# Side-chain recognition between an antibody and a bacterial nucleotidyl transferase domain

The target was a bacterial polymerase nucleotidyl transferase domain-containing protein.

Target sequence: MNIDDIINFIKNNKKILKEQYGVVKIGIFGSFVKNNIKDDSDIDIVIEMDKESKTLHNFLELKRYLEKNLQREVDLGIESNLKQAVKKEIKSEIIYAY

Starting antibody Fv, with heavy and light chains each numbered sequentially: VH: QVQLQESGPGLVKPSETLSLTCTVSGGSLIDNKYAWGWIRQPPGKGLEWIGSILGKDITYYNPSLKSRVTISVDTSKNQFSLKMNSMTAADTAVYYCARAKIGKSIRLGGRYYLSFDYWGQGTLVTVSS VL: QSALTQPPSVSGAPGQRVAISCTGSSANIGAGYPVHWYQQLPRTAPKLLIYGSSNRPSGVPDRFSGSQSGTSASLVITGLQPEDEADYFCQSLDGRQERSVFGTGTKVTVL

Nothing was tested at the bench, so all structures and effects on binding are computed predictions.

## The charged rim

The first candidate changed heavy leucine 54 to valine and heavy arginine 111 to lysine. In CDR-H2, Leu54 had rested against target Leu56 and Phe59, while Arg111 in CDR-H3 paired with target Glu61 and lay against the like-charged Arg64. Predicted binding was reduced. Valine no longer reached Phe59, and lysine lost the salt bridge while staying near Arg64. Either loss may have outweighed a new contact between heavy Ile30 and target Lys83.

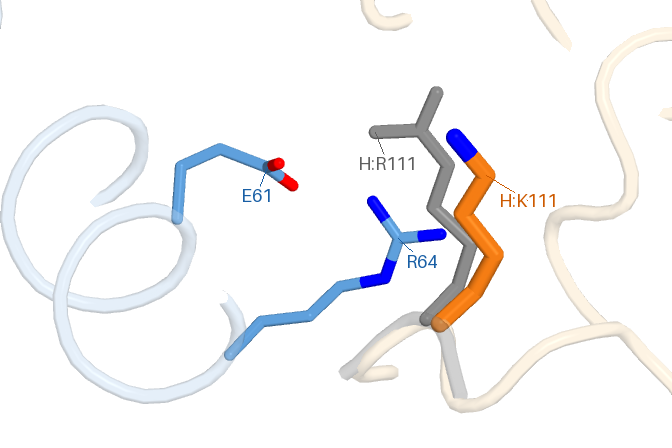
Heavy arginine 111 to lysine beside target Glu61 and Arg64, with the old side chain gray, the new one orange and target residues blue. Each close-up shows one of several predicted models, with close polar atoms joined by dashes; the description keeps to bonds found in a majority of the models.

Heavy aspartate 57 to glycine came with heavy lysine 104 to asparagine. Asp57 had formed a salt bridge with target Lys54 and a hydrogen bond with Asn81; Lys104 had paired with target Glu67 and Glu73. The predicted effect was strongly negative, and the antibody could not be placed reliably. Removing charge pairs from two loops at once was a plausible cause.

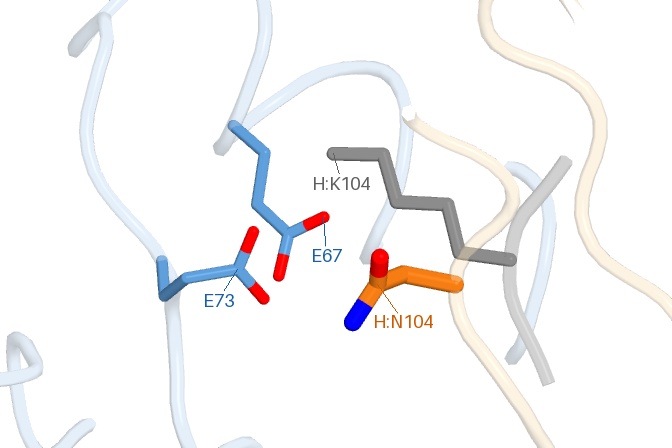
Heavy lysine 104 to asparagine, overlaid on the earlier pose, with target Glu67 and Glu73.

## The light chain and the CDR-H2 turn

Heavy arginine 111 to glycine was combined with light glutamate 98 to tyrosine. The arginine lay by target Glu61 and Arg64, and the glutamate, in CDR-L3, hydrogen-bonded to target Thr55 and touched His57. Predicted binding was essentially unchanged, and the starting design remained the current lead. Tyrosine kept only the His57 contact, glycine scarcely reached Arg64, and heavy Leu114 left target Leu56. Relief of the repulsion between arginines may have offset these losses.

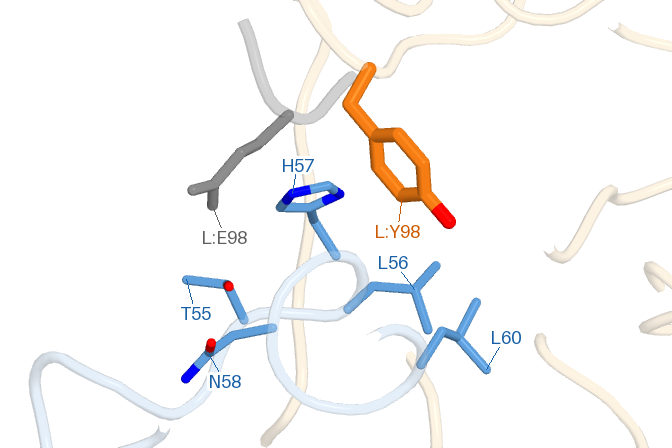
Light glutamate 98 to tyrosine among target Thr55, Leu56, His57, Asn58 and Leu60.

The next replacements were heavy lysine 56 to histidine and light glycine 95 to valine, at positions that respectively touched target Asn81 and grazed target His57. They were predicted to stabilize the complex, and this candidate became the current lead. The contacts did not explain the gain: both positions kept their partners, while heavy Asp57, heavy Arg111 and light Glu98 lost their links to target Asn81, Glu61 and His57, respectively.

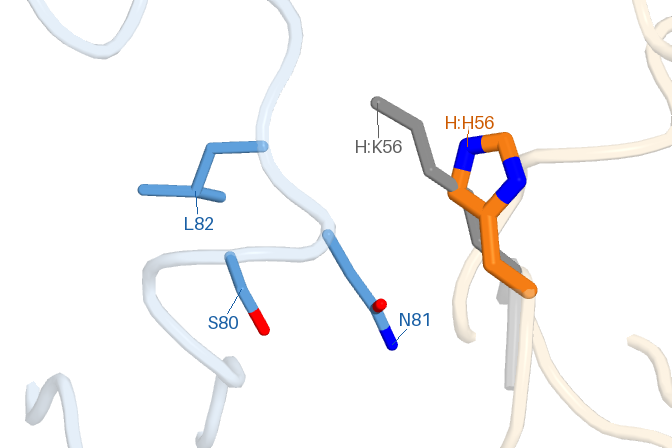
Heavy lysine 56 to histidine near target Ser80, Asn81 and Leu82.

Heavy aspartate 57 to tyrosine altered the partner of target Lys54, and light tyrosine 33 to isoleucine altered a CDR-L1 residue that brushed target His57 and Glu61. The pair was predicted to be deleterious. Tyr57 lay against target Asn81 and bonded to it through its own backbone, while Ile33 found no lasting partner. Heavy Arg111 regained target Glu61, but heavy positions 57 and 58 both lost Lys54, perhaps because the ring fitted poorly there.

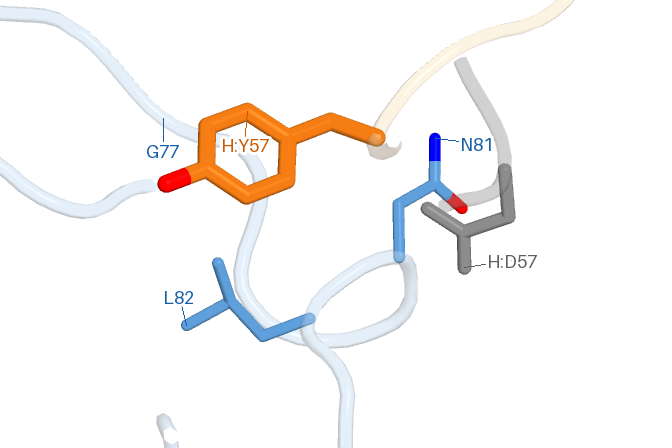
Heavy aspartate 57 to tyrosine, with the old binder overlaid on the new pose, near target Gly77, Asn81 and Leu82.

## The hydrophobic patch and its borders

Heavy isoleucine 58 to tyrosine was tried with heavy lysine 104 to histidine. Ile58 had nestled among target Lys54, Thr55, Leu56, Phe59 and Ile78, and Lys104 faced target Glu67 and Glu73. Predicted binding was sharply reduced, with no dependable binding geometry. A large, polar-tipped ring may have crowded the hydrophobic patch, and a mostly neutral histidine would be a poor partner for the glutamates.

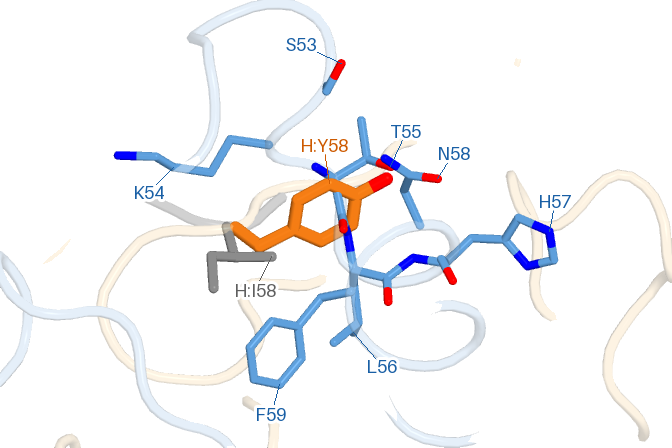
Heavy isoleucine 58 to tyrosine, overlaid on the earlier pose, beside target Ser53 through Phe59.

Another candidate carried heavy asparagine 32 to isoleucine and heavy lysine 104 to arginine. Asn32, in CDR-H1, had hydrogen-bonded to target Asp75, and Lys104 held its glutamate pairs. These replacements were predicted to destabilize the complex severely, leaving its arrangement uncertain. Arginine preserved the charge, so its shape may have mattered, or the branching of isoleucine next to the backbone may have strained CDR-H1.

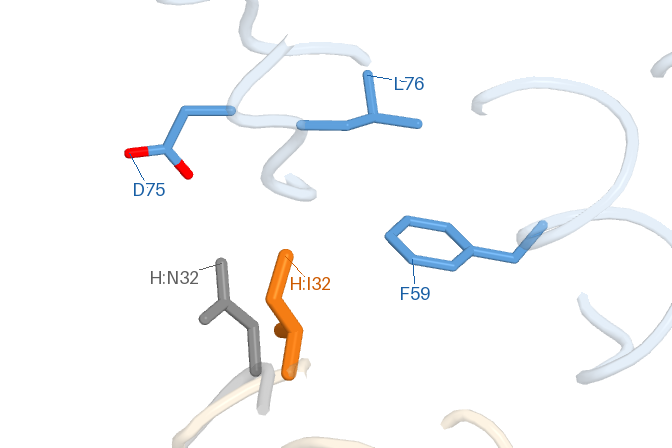
Heavy asparagine 32 to isoleucine near target Phe59, Asp75 and Leu76.

Within CDR-H3, heavy arginine 111 to isoleucine accompanied heavy leucine 114 to valine. The arginine had lain against target Arg64, and the leucine only skimmed target Leu56 and Leu60. The predicted effect was markedly negative, and no trustworthy pose emerged. Since glycine had been tolerated at 111, losing arginine seemed an insufficient explanation; two β-branched residues may instead have distorted the loop.

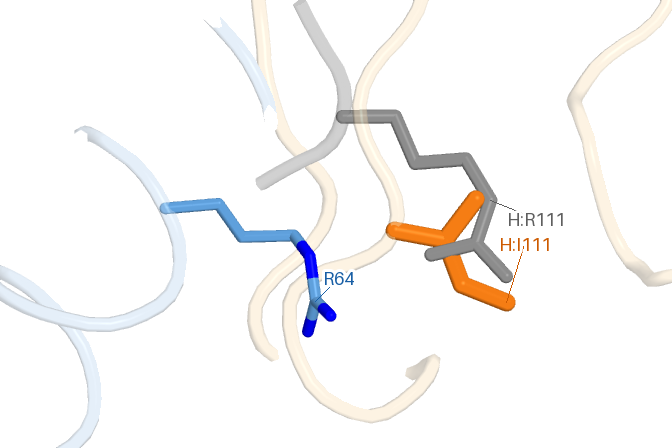
Heavy arginine 111 to isoleucine beside target Arg64.

Heavy serine 52 to glycine was paired with heavy tyrosine 112 to tryptophan. Ser52 had grazed target Leu56, while Tyr112 covered target Leu60, Lys63 and Arg64 and hydrogen-bonded to Lys63 and Glu67. This was predicted to be neutral and was not kept. Glycine lost contact, and tryptophan lay against Leu60 and Lys63, bonding to the Leu60 backbone. New hydrogen bonds from heavy Asp57 to target Asn81 and between the backbones of heavy Thr59 and target Lys54 may have balanced the losses.

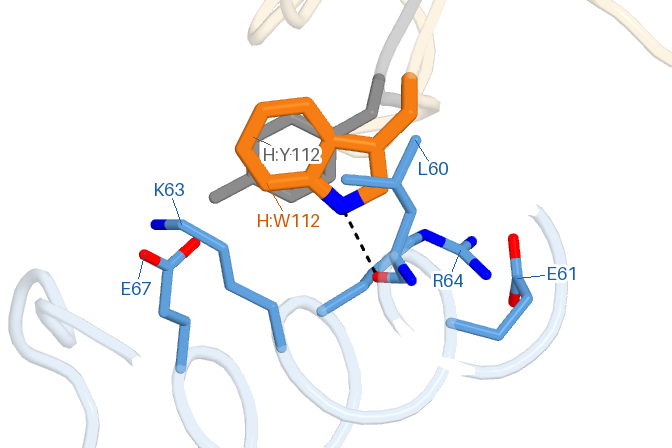
Heavy tyrosine 112 to tryptophan with target Leu60, Glu61, Lys63, Arg64 and Glu67.

Heavy tyrosine 60 to phenylalanine and heavy leucine 114 to glycine followed. The tyrosine had touched target Leu56 and His57, and the leucine sat at the fringe of target Leu56 and Leu60. The combination was predicted to be very harmful, and the complex could not be modelled with confidence. Both replacements of Leu114 had now appeared in poor candidates, hinting that it supported CDR-H3, although neither was tried alone.

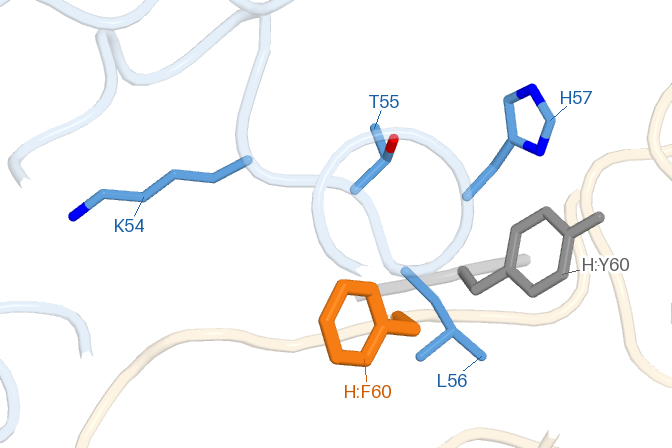
Heavy tyrosine 60 to phenylalanine near target Lys54, Thr55, Leu56 and His57.

## CDR-H2 between target Lys54 and Asn81

Heavy serine 52 to isoleucine enlarged a residue at the edge of target Leu56, and heavy aspartate 57 to arginine reversed the charge facing target Lys54. Predicted binding was greatly reduced. The antibody settled differently, with Ile52 against target Leu56, Arg57 against Leu82 and light Tyr33 bonded to His57. Heavy Asn32, Leu54 and Ile58 lost target Asp75, Leu56 and Lys54, respectively. Added bulk or repulsion from Lys54 probably displaced the loop.

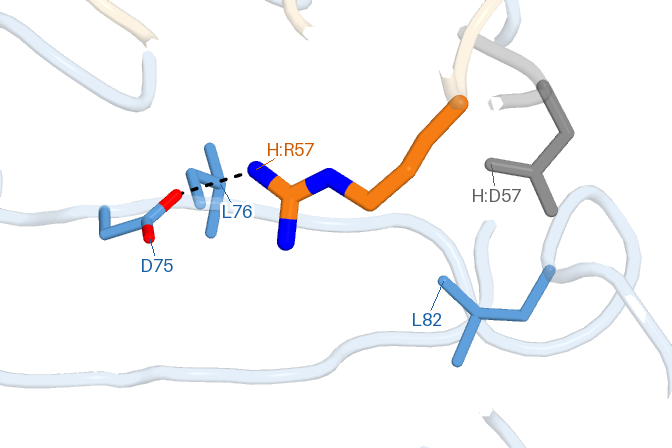
Heavy aspartate 57 to arginine, with the old binder overlaid on the new pose, near target Asp75, Leu76 and Leu82.

The adjacent replacements heavy histidine 56 to glycine and heavy aspartate 57 to glutamate affected residues touching target Asn81 and Lys54, respectively. They were predicted to destabilize the complex. Glutamate kept the salt bridge and reached target Ser80 and Asn81, and the heavy Gly55 backbone bonded to Asn81. However, Gly56 lost contact, and the bonds from heavy Asn32 to target Asp75 and heavy Tyr112 to target Lys63 disappeared. A second consecutive glycine may have loosened the turn.

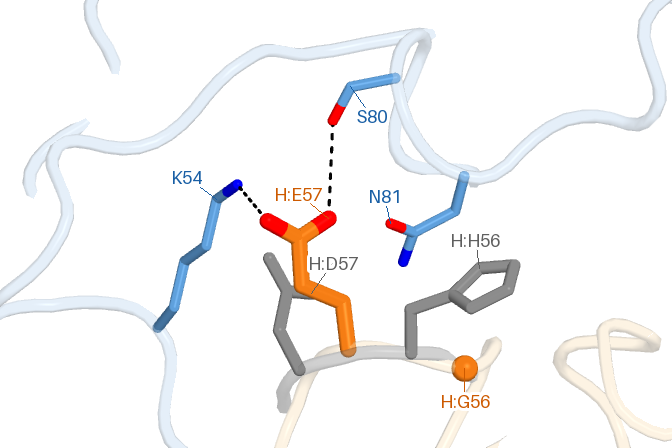
Heavy aspartate 57 to glutamate and histidine 56 to glycine with target Lys54, Ser80 and Asn81.

Heavy aspartate 57 to serine and heavy tyrosine 112 to asparagine shortened the partner of target Lys54 and the residue spanning target Leu60, Lys63, Arg64 and Glu67. The change was predicted to be harmless but offered no gain. The Ser57 backbone bonded to target Asn81, and Asn112 retained Leu60 and Lys63, bonding to the Leu60 backbone. Packing around target Leu56 and Leu60 thinned, while contacts formed with Leu76, Leu82 and Glu61. Apparently neither the Lys54 salt bridge nor the aromatic ring was indispensable.

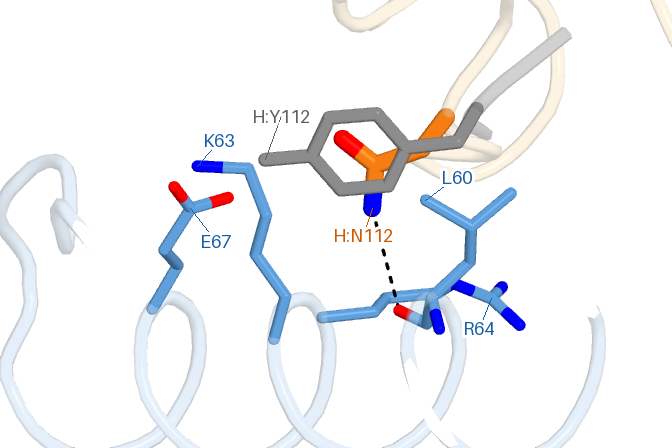
Heavy tyrosine 112 to asparagine with target Leu60, Lys63, Arg64 and Glu67.

## Around target Phe59 and Ile78

Heavy isoleucine 30 to histidine, at a position just reaching target Asn81, joined heavy isoleucine 58 to tyrosine, in the patch around target Phe59 and Ile78. The predicted effect was strongly negative, with no credible placement of the antibody. Tyr58 had now fared badly alongside two different replacements, making it the likelier cause.

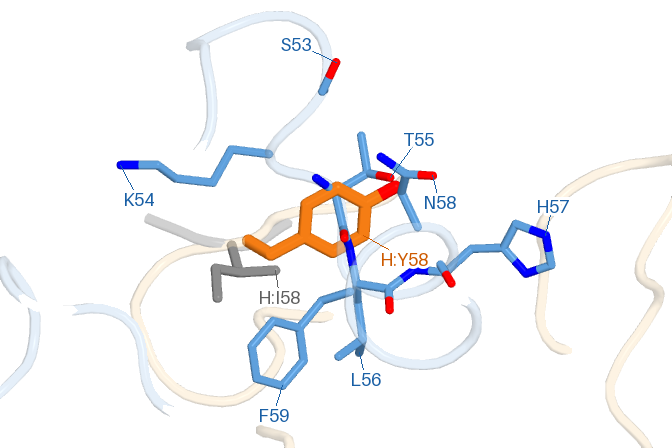
Heavy isoleucine 58 to tyrosine, overlaid on the earlier pose, against the target segment from Ser53 to Phe59.

Heavy isoleucine 58 to lysine was then combined with heavy arginine 111 to leucine, changing the residues against that patch and against target Arg64. This was predicted to be highly deleterious, and the pose was again unresolved. Lysine would bring a positive charge into largely nonpolar surroundings near target Lys54, a likely penalty, though Leu111 may have contributed.

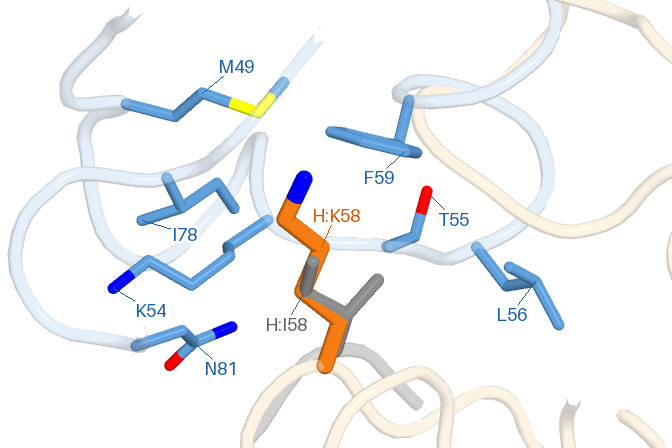
Heavy isoleucine 58 to lysine, overlaid on the earlier pose, among target Met49, Lys54, Thr55, Leu56, Phe59, Ile78 and Asn81.

Heavy asparagine 32 to leucine and heavy histidine 56 to isoleucine replaced the hydrogen-bond partner of target Asp75 and a neighbor of target Asn81. Predicted binding was improved, and both passed into the current lead. The antibody repositioned, with Leu32 against target Phe59, Gly77 and Ile78 and the Ile56 backbone bonded to Asn81. Heavy Leu54 lost target Leu56, and heavy Tyr112 lost its bond to Lys63. Burying more nonpolar surface plausibly helped, and leucine branches farther from the backbone than the isoleucine tried earlier at 32, although neither replacement was isolated.

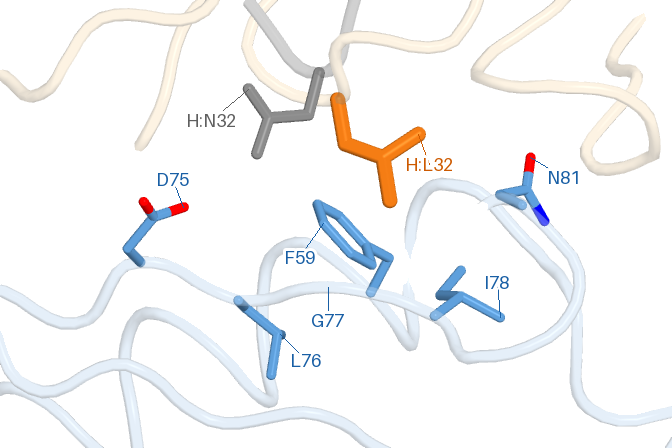
Heavy asparagine 32 to leucine with target Phe59, Asp75, Leu76, Gly77, Ile78 and Asn81.

Heavy isoleucine 58 to phenylalanine came with heavy tyrosine 112 to tryptophan. The isoleucine still occupied its patch, and the tyrosine covered target Leu60, Lys63 and Arg64 while bonding to Glu67. The pair was predicted to be harmful. Phe58 kept its neighbors except target Phe59. Trp112 lost Arg64 and bonded to the Leu60 backbone instead of Glu67, and heavy Asp57 gained a bond to target Ser80. Because Trp112 had been tolerated in an earlier setting, a poorly fitting ring at 58 was the more probable cause.

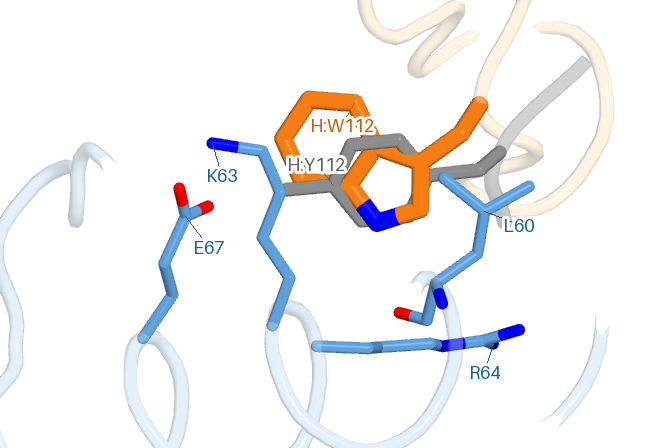
Heavy tyrosine 112 to tryptophan with target Leu60, Lys63, Arg64 and Glu67.

## The periphery of CDR-H3 and CDR-L3

Heavy leucine 108 to phenylalanine and light arginine 96 to serine changed two residues without persistent target contacts. The candidate was predicted to be beneficial and became the current lead. Neither new side chain engaged the target consistently, though heavy Ile30 gained a contact with target Leu82. Any effect was presumably indirect, through loop shape or overall charge.

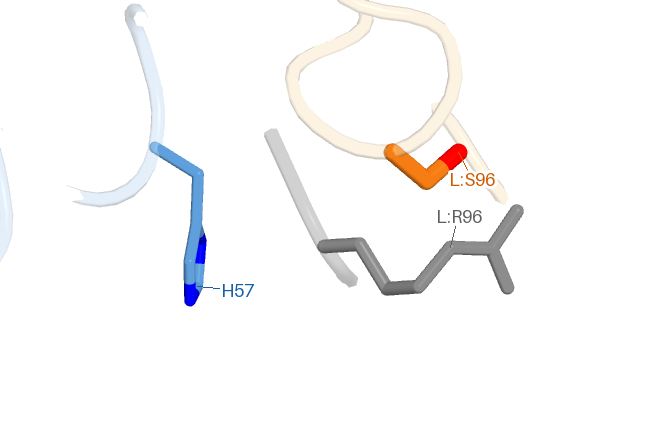
Light arginine 96 to serine, shown with target His57.

## What the target favored

That candidate was the best overall, carrying heavy Leu32, Ile56 and Phe108 and light Val95 and Ser96. Its interface was modelled with confidence, and its predicted binding was greatly improved over the start.

Final sequence: VH: QVQLQESGPGLVKPSETLSLTCTVSGGSLIDLKYAWGWIRQPPGKGLEWIGSILGIDITYYNPSLKSRVTISVDTSKNQFSLKMNSMTAADTAVYYCARAKIGKSIRFGGRYYLSFDYWGQGTLVTVSS VL: QSALTQPPSVSGAPGQRVAISCTGSSANIGAGYPVHWYQQLPRTAPKLLIYGSSNRPSGVPDRFSGSQSGTSASLVITGLQPEDEADYFCQSLDVSQERSVFGTGTKVTVL

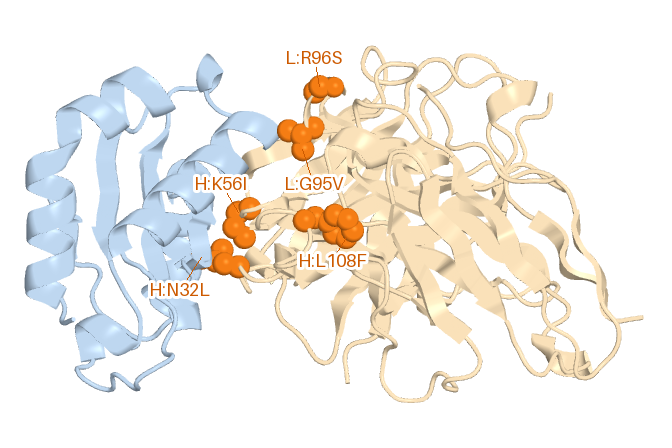
The whole final complex, with the target pale blue, the binder pale orange and side chains that differ from the start as orange spheres.

The predictions favored aliphatic side chains on the target's hydrophobic patch and adjoining strand. In the final model, heavy Ile58 met target Lys54, Thr55, Phe59 and Ile78, and heavy Leu32 lay against target Phe29 and Asp75 through Gly77. Heavy Leu54, Ile56 and Tyr60 covered target Phe59, Asn81 and Leu56, respectively, while heavy Ile30 reached target Leu82, Ala85 and Glu89. Heavy Gly55 made a backbone-to-backbone bond with target Ile78.

Around this core they favored complementary charges: heavy Lys104 with target Glu67, heavy Lys33 with target Asp42 and Asp75, and heavy Asp57 with target Lys54, though serine was tolerated at 57. Heavy Tyr112 spanned target Leu60, Lys63, Arg64 and Glu67 but accepted substitutes. Light Val95 and Glu98 bordered target Thr55 through His57.

The predictions disfavored rings or a positive charge at heavy 58, bulky residues at heavy 57, aliphatic residues at heavy 111, any tested replacement of heavy Lys104, and shortening heavy Leu114. Because every candidate carried two replacements, these preferences remained inferences, best supported where a position fared similarly with different partners.